User: A proline sits among lysine and arginine side chains at this site on shikimate kinase. How does a 64-residue minibinder respond to edits against that surface?

Target: MAEGTVHKGLILHKTIVFVGMMGAGKTAVGRTLAAQLGVMFRDSDHEIEEAANMTIAEIFARDGEPFFRRKESQVIERLLEGKPGVLSTGGGAFLSADNRQMISRMGVSVWLDADLDLLWERVRHKDTRPLLRTPDPKGTLRQLYEARVPVYAQADVAVPSAPGLSLDQMAKRVKAALLDNRPDVLEKVE

Starting binder: GMTQEEIEARADEIVSEEMKGILDDVIENPGNYPSHEEYLEDASDFIDAFYLFSEQMVKKLEAQ

Structure prediction before any mutation:
């Protein structure tokens, strides 16, 4: 495993992997945290597209979901073997027990824990979300939430979200949780 | 009883045609998004949701 670089008195030893629902802020919080730690931010779906030289939509249409899930696991493993950083995952990546074990062994999984009402308030106004085109968008989100939260709760670290928290405040909460509970992942050095 | 293919087809029928239509549109038209990052966050989550619902329905049908 590649060694981390000291940045502002902190060293990241293992990649931080964000898991959680749509609307939880995985990408935005992840980019913010990566900047605060002086490390690279990556999106696993983007990395899958780069490795396949195809968009996610093309992969699903040509090769189907089982193929995509195999590629997803391979890409995540490769990224975990590299230089420590911050990784945002697609919502389905953590549903694989093998992926959960791999992430916990080689990195740390962090669940951005937002309740259904908070998630709904964040997603209901975003014009691009295909969820809003379904007959019962909040009901669809509820079904996803109920199916996925028991799995996301198996993450190594859970960081609660709340209304009104900024990206900086969320990233600081993740950093504090790791410094306090996972010094093997994030260490303060002097 | 039903073959695995017949179970999967019935699960897709039970999941609304509107959800399937939306999924097909997302798969075929990734360029409709203002940025690729927004495509990846939103469309990927919708695609995952559709397959999760279909998988849950397959399990219900197999238990019958």
């Amino acid at each position: 495993m590649a060694e981390g670089t000291v940045h502002k008195g902190l060293i990241l030893h293992k990649t931080i992997v964000f898991v959680g629902m749509m609307g939880a802020g995985k990408t935005a919080v992840g980019r913010t945290l990566a900047a605060q730690l002086g490390v690279m931010f990556r999106d696993s779906d983007h990395e899958i597209e780069e490795a396949a030289n195809m968009t996610i939509a093309e992969i699903f249409a040509r090769d189907g979901e089982p193929f995509f899930r195999r590629k997803e696991s391979q890409v995540i493993e490769r990224l975990l073997e590299g230089k420590p950083g911050v990784l945002s995952t697609g919502g389905g990546a953590f549903l694989s027990a093998d992926n959960r074990q791999m992430i916990s062994r080689m990195g740390v999984s962090v669940w951005l824990d937002a309740d259904l009402d908070l998630l709904w308030e964040r997603v209901r106004h975003k014009d691009t979300r295909p969820l809003l085109r379904t007959p019962d968008p909040k009901g669809t989100l509820r079904q996803l939430y109920e199916a996925r939260v028991p799995v996301y709760a198996q993450a190594d670290v859970a960081v609660p979200s709340a209304p009104g928290l900024s990206l900086d405040q969320m990233a600081k909460r993740v950093k504090a949780a790791l410094l306090d509970n996972r010094p093997d992942v994030l260490e303060k050095v002097e | 009883g039903m073959t695995q293919e017949e179970i999967e087809a019935r699960a897709d029928e039970i999941v609304s045609e509107e959800m399937k239509g939306i999924l097909d549109d997302v798969i075929e038209n990734p360029g409709n998004y203002p940025s690729h990052e927004e495509y990846l966050e939103d469309a990927s989550d919708f695609i995952d949701a559709f397959y999760l619902f279909s998988e849950q329905m397959v399990k219900k049908l197999e238990a019958q």

Reply: That proline is the target's Pro130, and both binder helices start out touching it. Every structure and binding effect discussed here is predicted, and none is measured. Each design is compared with the current lead, initially the starting binder.

User: What does His36Ile do in the binder's second helix?

Reply: It ranks worse. His36 hydrogen-bonds to the target's Glu49, which an isoleucine side chain cannot do. The edited binder has no reliable placement, so blaming that lost bond is an inference.

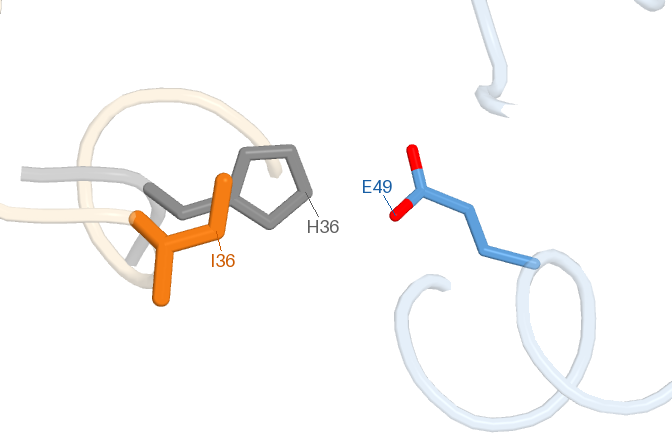
His36Ile is shown near target Glu49, with the old side chain gray, the new one orange and target residues blue. Each close-up shows one of several predicted models, with close polar atoms joined by dashes; the description keeps to bonds found in a majority of the models.

User: And Glu38Lys, on the same helix?

Reply: Computed binding holds about level, and the lead stays. Glu38 rests against the target's Lys126, so the edit brings two positive charges together. Binder Leu23 also gains contact with target Ala61, which might offset any repulsion.

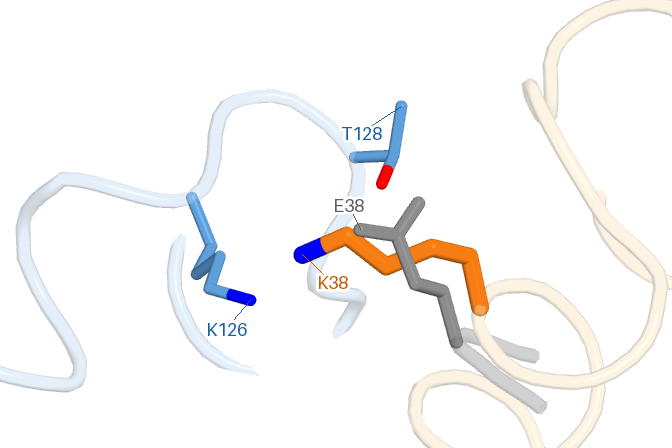
Glu38Lys is shown with target Lys126 and Thr128.

User: How does Ser16Ile fare in the first helix?

Reply: It is predicted to be tolerated, without displacing the lead. Neither side chain keeps a contact with the target, so the added hydrophobic surface apparently has no partner. A new contact between binder Ile47 and target Ala57 brings no clear benefit.

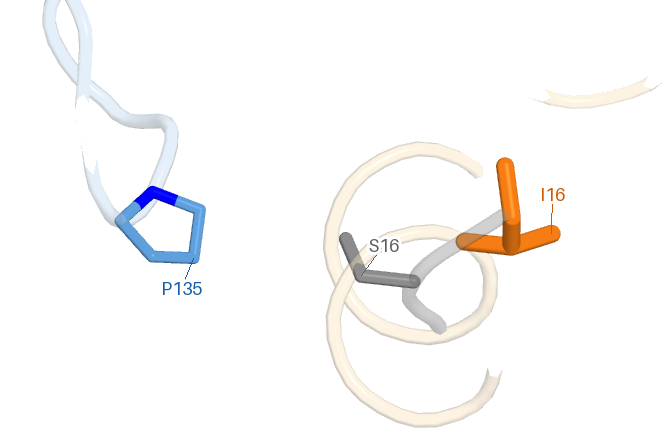
Ser16Ile is shown with target Pro135.

User: What about Tyr51His in the second helix?

Reply: Computed binding goes up sharply, and this design becomes the current lead. Tyrosine only lies against the target's Glu65. Histidine keeps that contact, adds a hydrogen bond to it and touches target Leu95. The smaller ring probably places its donor better for the carboxylate.

Elsewhere, binder Leu23, Val26 and Pro30 gain contacts with target Ala57, Arg133 and Thr55 respectively, while binder Tyr33 leaves target Thr128, so the benefit may extend beyond one bond.

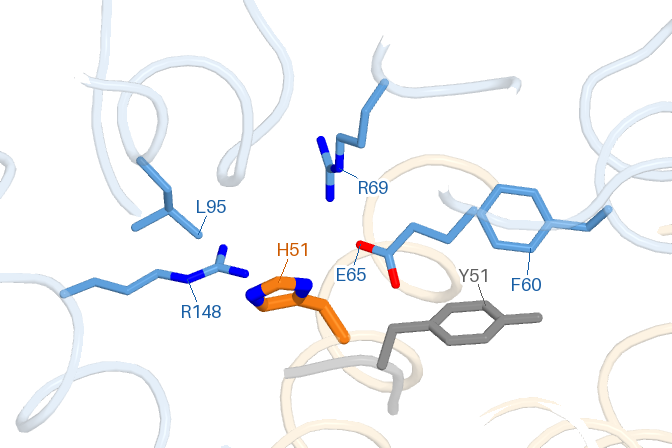
Tyr51His is shown among target Phe60, Glu65, Arg69, Leu95 and Arg148.

User: With His51 carried forward, what follows from Leu23Val?

Reply: The design ranks far worse. From the first helix, leucine reaches the target's Ala57 and Ala61, whereas valine makes no lasting contact. Alanines project very little, so the binder probably has to supply the reach. Among other shifts, binder Tyr39 loses its hydrogen bond to the backbone of target Ile56.

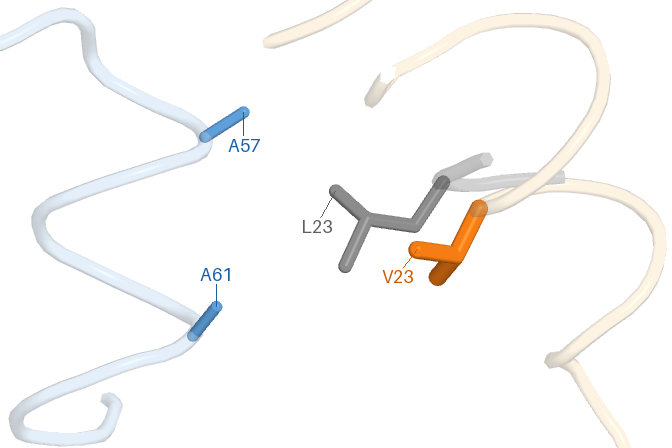
Leu23Val is shown with target Ala57 and Ala61.

User: How about Phe46Leu, midway along the second helix?

Reply: It is predicted to weaken binding. Phenylalanine spans the target's Phe60 and Pro130, while leucine keeps only the proline. The broad ring seems necessary to cover both. Binder Leu23 and Val26 also lose contacts, although Tyr39 and Leu40 gain some.

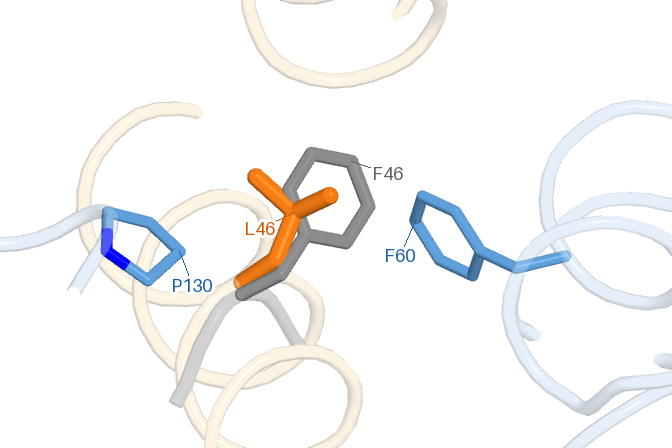
Phe46Leu is shown with target Phe60 and Pro130.

User: What happens with His36Leu?

Reply: The predicted effect is strongly negative, and the binder cannot be placed with confidence. Like isoleucine, leucine lacks a polar group for the target's Glu49. Together, the two designs suggest that hydrophobic bulk cannot replace this histidine's hydrogen bond.

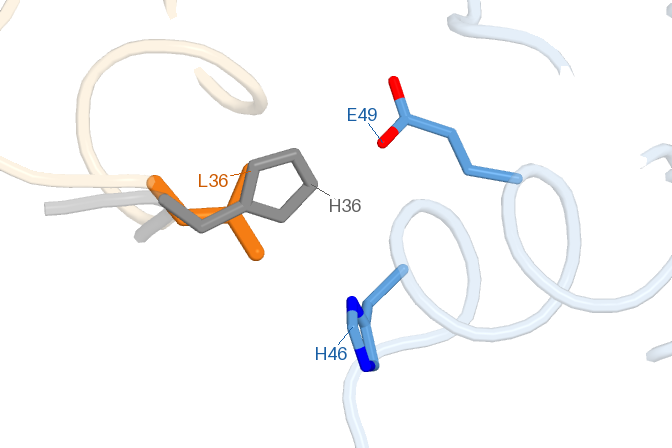
His36Leu is shown with target His46 and Glu49.

User: And Glu38Tyr?

Reply: Computed binding goes down steeply. Glutamate only grazes the target's Lys126 in the current lead, and the tyrosine design gives no trustworthy arrangement. A rigid ring may be hard to accommodate, but the contacts do not explain the loss.

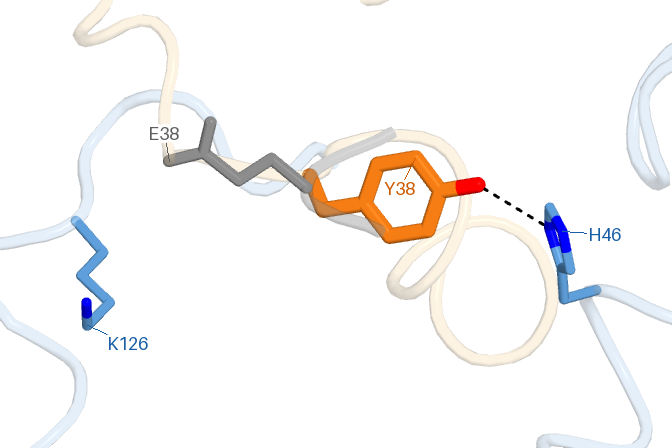
Glu38Tyr is shown with target His46 and Lys126.

User: What does Asp45Glu do in the second helix?

Reply: It ranks about the same and is not kept. Both acids touch the target's Met22 and Pro130 and form a salt bridge with Arg129. The longer glutamate also reaches target Leu131 and bonds to its backbone, while binder Asp42 loses packing against target Thr128. Extra contacts need not improve a design.

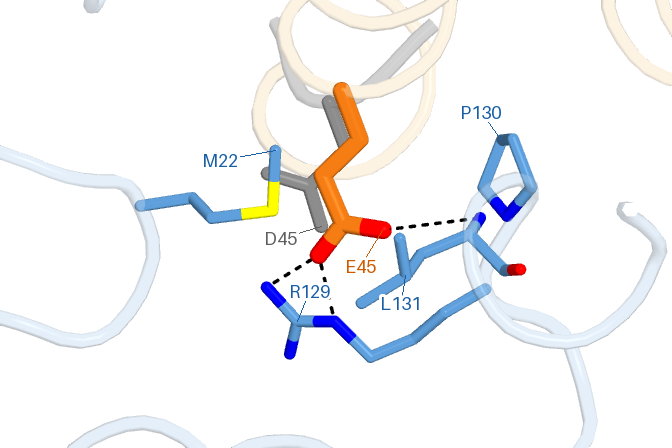
Asp45Glu is shown among target Met22, Arg129, Pro130 and Leu131.

User: Further along that helix, how does Phe53Leu do?

Reply: It is predicted to be very damaging. The ring lies against the target's Thr134 and Thr140, while leucine just brushes Thr140. Binder Leu23, Val26 and Pro30 lose contacts too, suggesting that the ring helps seat the whole binder.

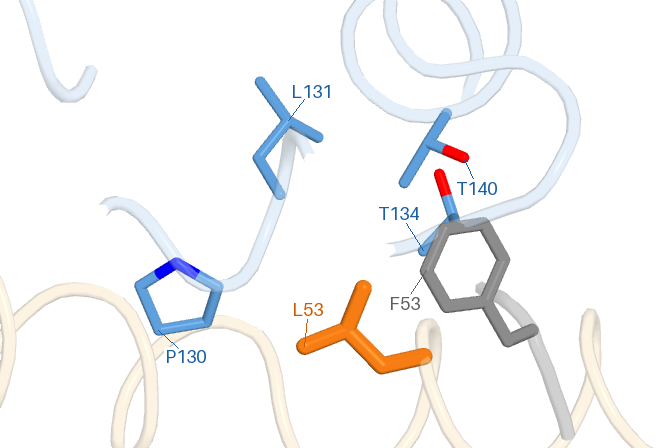
Phe53Leu is shown near target Pro130, Leu131, Thr134 and Thr140, with the old binder laid onto the new pose.

User: What about Glu28Asp in the first helix?

Reply: The predicted effect is neutral, so the lead stands. Glutamate hardly reaches the target's Ala57, and the shorter aspartate has no stable partner. A few contacts shift elsewhere, but this position seems to have little to lose.

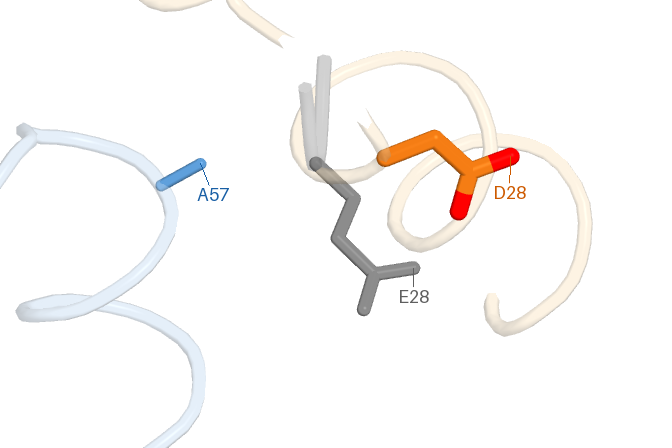
Glu28Asp is shown with target Ala57.

User: And Ala49Leu in the second helix?

Reply: It is predicted to strengthen binding and joins His51 in the current lead. Alanine only skims the target's Thr134, whereas leucine nestles against Met22, Pro130 and Leu131, plausibly filling a hydrophobic space. The gain comes despite some losses, including the bond from binder Tyr39 to the backbone of target Ile56.

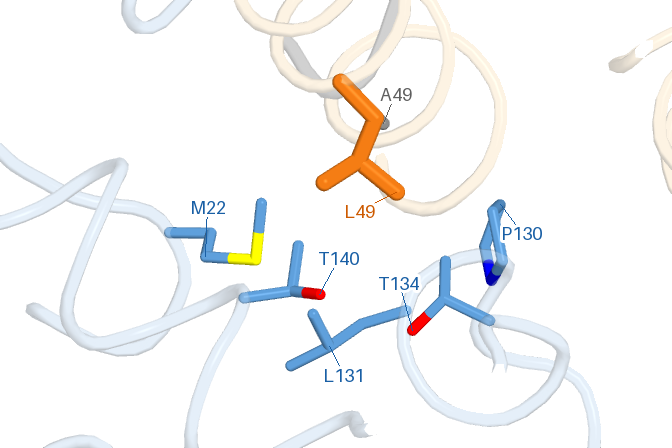
Ala49Leu is shown among target Met22, Pro130, Leu131, Thr134 and Thr140.

User: On that lead, what does Tyr39Thr do?

Reply: It ranks far worse. In the lead, this second-helix tyrosine now hydrogen-bonds to the backbone of target Ala57. Threonine also has a hydroxyl, but is apparently too short to reach the target. Nearby, binder His36 loses its bond to target Glu49, and binder Glu37 leaves target Thr27.

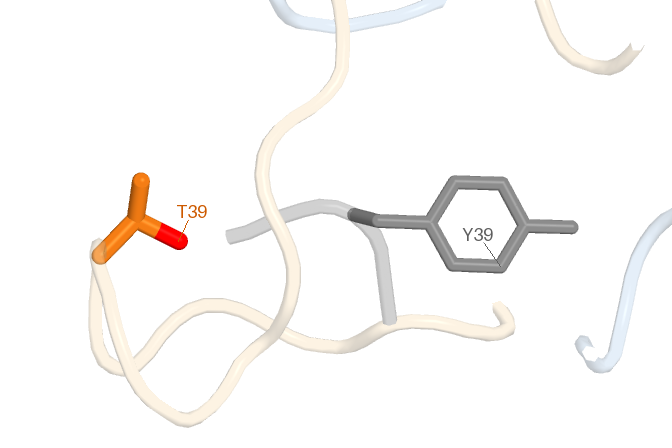
Tyr39Thr is shown with the old binder laid onto the new pose and no target residue close enough to draw.

User: How does Leu52Ser fare on the same helix?

Reply: Computed binding goes down. Leucine sits against the target's Gln143 and Leu144, while serine makes only a glancing contact with Leu144. A small polar side chain probably leaves that patch poorly covered.

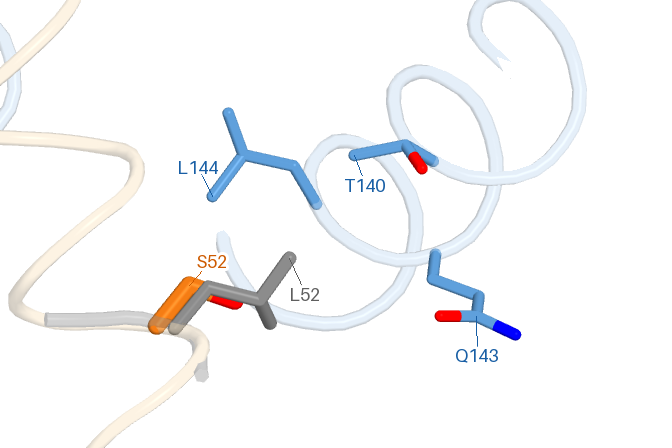
Leu52Ser is shown with target Thr140, Gln143 and Leu144.

User: What about Val26Leu in the first helix?

Reply: It is predicted to be advantageous and is carried forward with Leu49 and His51. Valine contacts the target's Pro130, yet leucine merely brushes target Ala57, so local packing does not explain the gain. Binder Tyr39 acquires a hydrogen bond to target Thr55, which may reflect a favorable shift in how the binder sits.

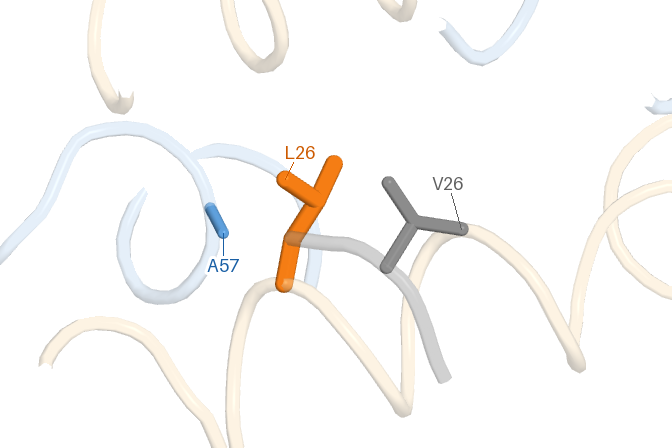
Val26Leu is shown near target Ala57, with the old binder laid onto the new pose.

User: How does Glu38Asp compare with that lead?

Reply: It ranks about level and is not adopted. Glu38 now forms a salt bridge with the target's Lys126. Aspartate preserves it and adds a backbone hydrogen bond to the same residue, with no evident benefit.

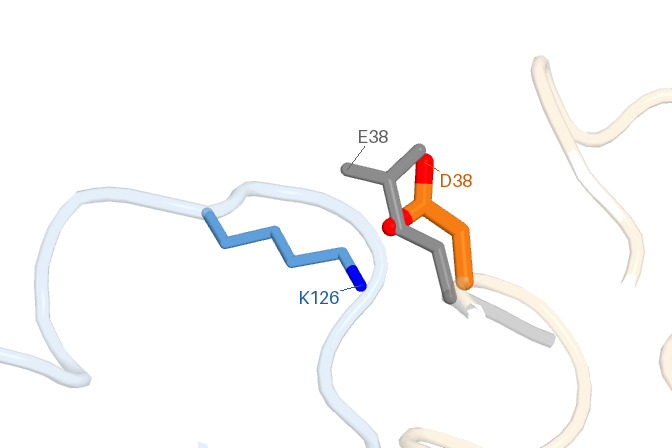
Glu38Asp is shown with target Lys126.

User: And Glu38Arg?

Reply: Computed binding is essentially unchanged, and glutamate stays. Arginine gives up the bridge to target Lys126 without finding another partner, and binder Phe46 loses contact with target Pro130. As with lysine, reversing the charge costs little, so the bridge seems dispensable.

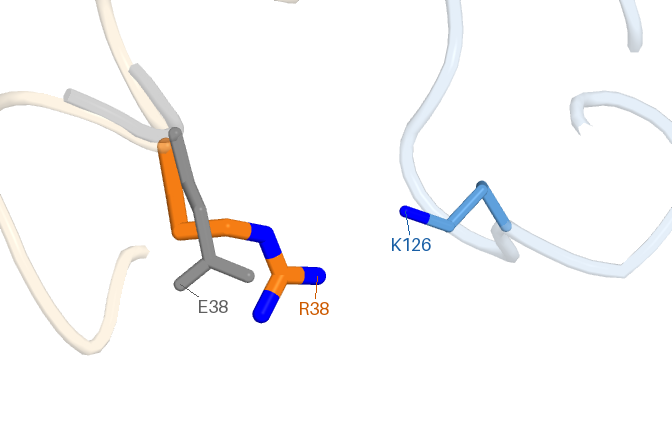
Glu38Arg is shown with target Lys126.

User: What does Glu41Gln do, a turn further along?

Reply: It is predicted to be tolerated, leaving the lead as it is. Glutamate forms salt bridges with the target's Lys126 and Arg129. Glutamine lies against Arg129 and hydrogen-bonds to it, so a neutral polar contact appears sufficient.

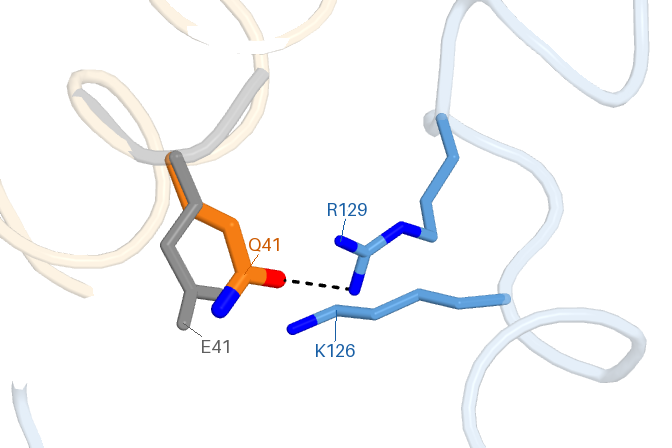
Glu41Gln is shown with target Lys126 and Arg129.

User: Which design ranks best overall?

Reply: Val26Leu/Ala49Leu/Tyr51His, which ranks far better than the start and has a confidently predicted interface.

Its sequence: GMTQEEIEARADEIVSEEMKGILDDLIENPGNYPSHEEYLEDASDFIDLFHLFSEQMVKKLEAQ

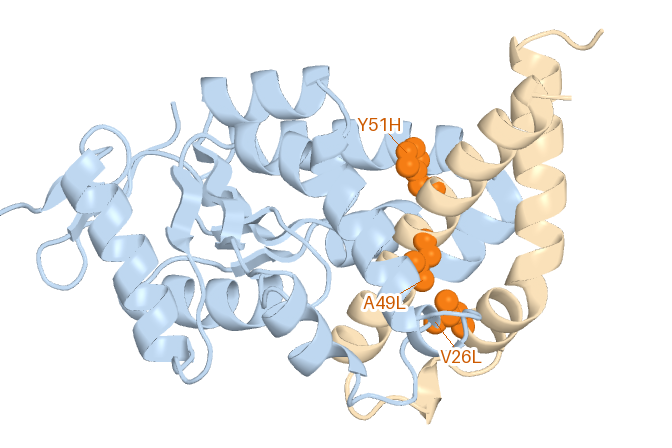
The whole final complex is shown with the target pale blue, the binder pale orange and side chains that differ from the start as orange spheres.

User: What does this target want from a binder?

Reply: The predictions favor hydrophobic side chains with enough reach. On the second helix, that means Leu49 against the target's Met22, Pro130 and Leu131, Leu52 against its Leu144, and aromatic rings at 46 and 53 for its Phe60 and its Thr134 and Thr140. On the first helix, they favor Leu23 over the target's alanines and, for less clear reasons, Leu26.

They also favor well-placed hydrogen bonds: binder His51 to target Glu65, His36 to target Glu49, and Tyr39 to target Thr55 and the Ala57 backbone. The acids facing the target's Lys126 and Arg129 are more forgiving, with either charge tolerated at binder position 38, glutamine at 41 and either acid at 45. The edits to avoid, by these predictions, are smaller side chains at 23, 39, 46, 52 and 53, aliphatic replacements for His36, and tyrosine at 38.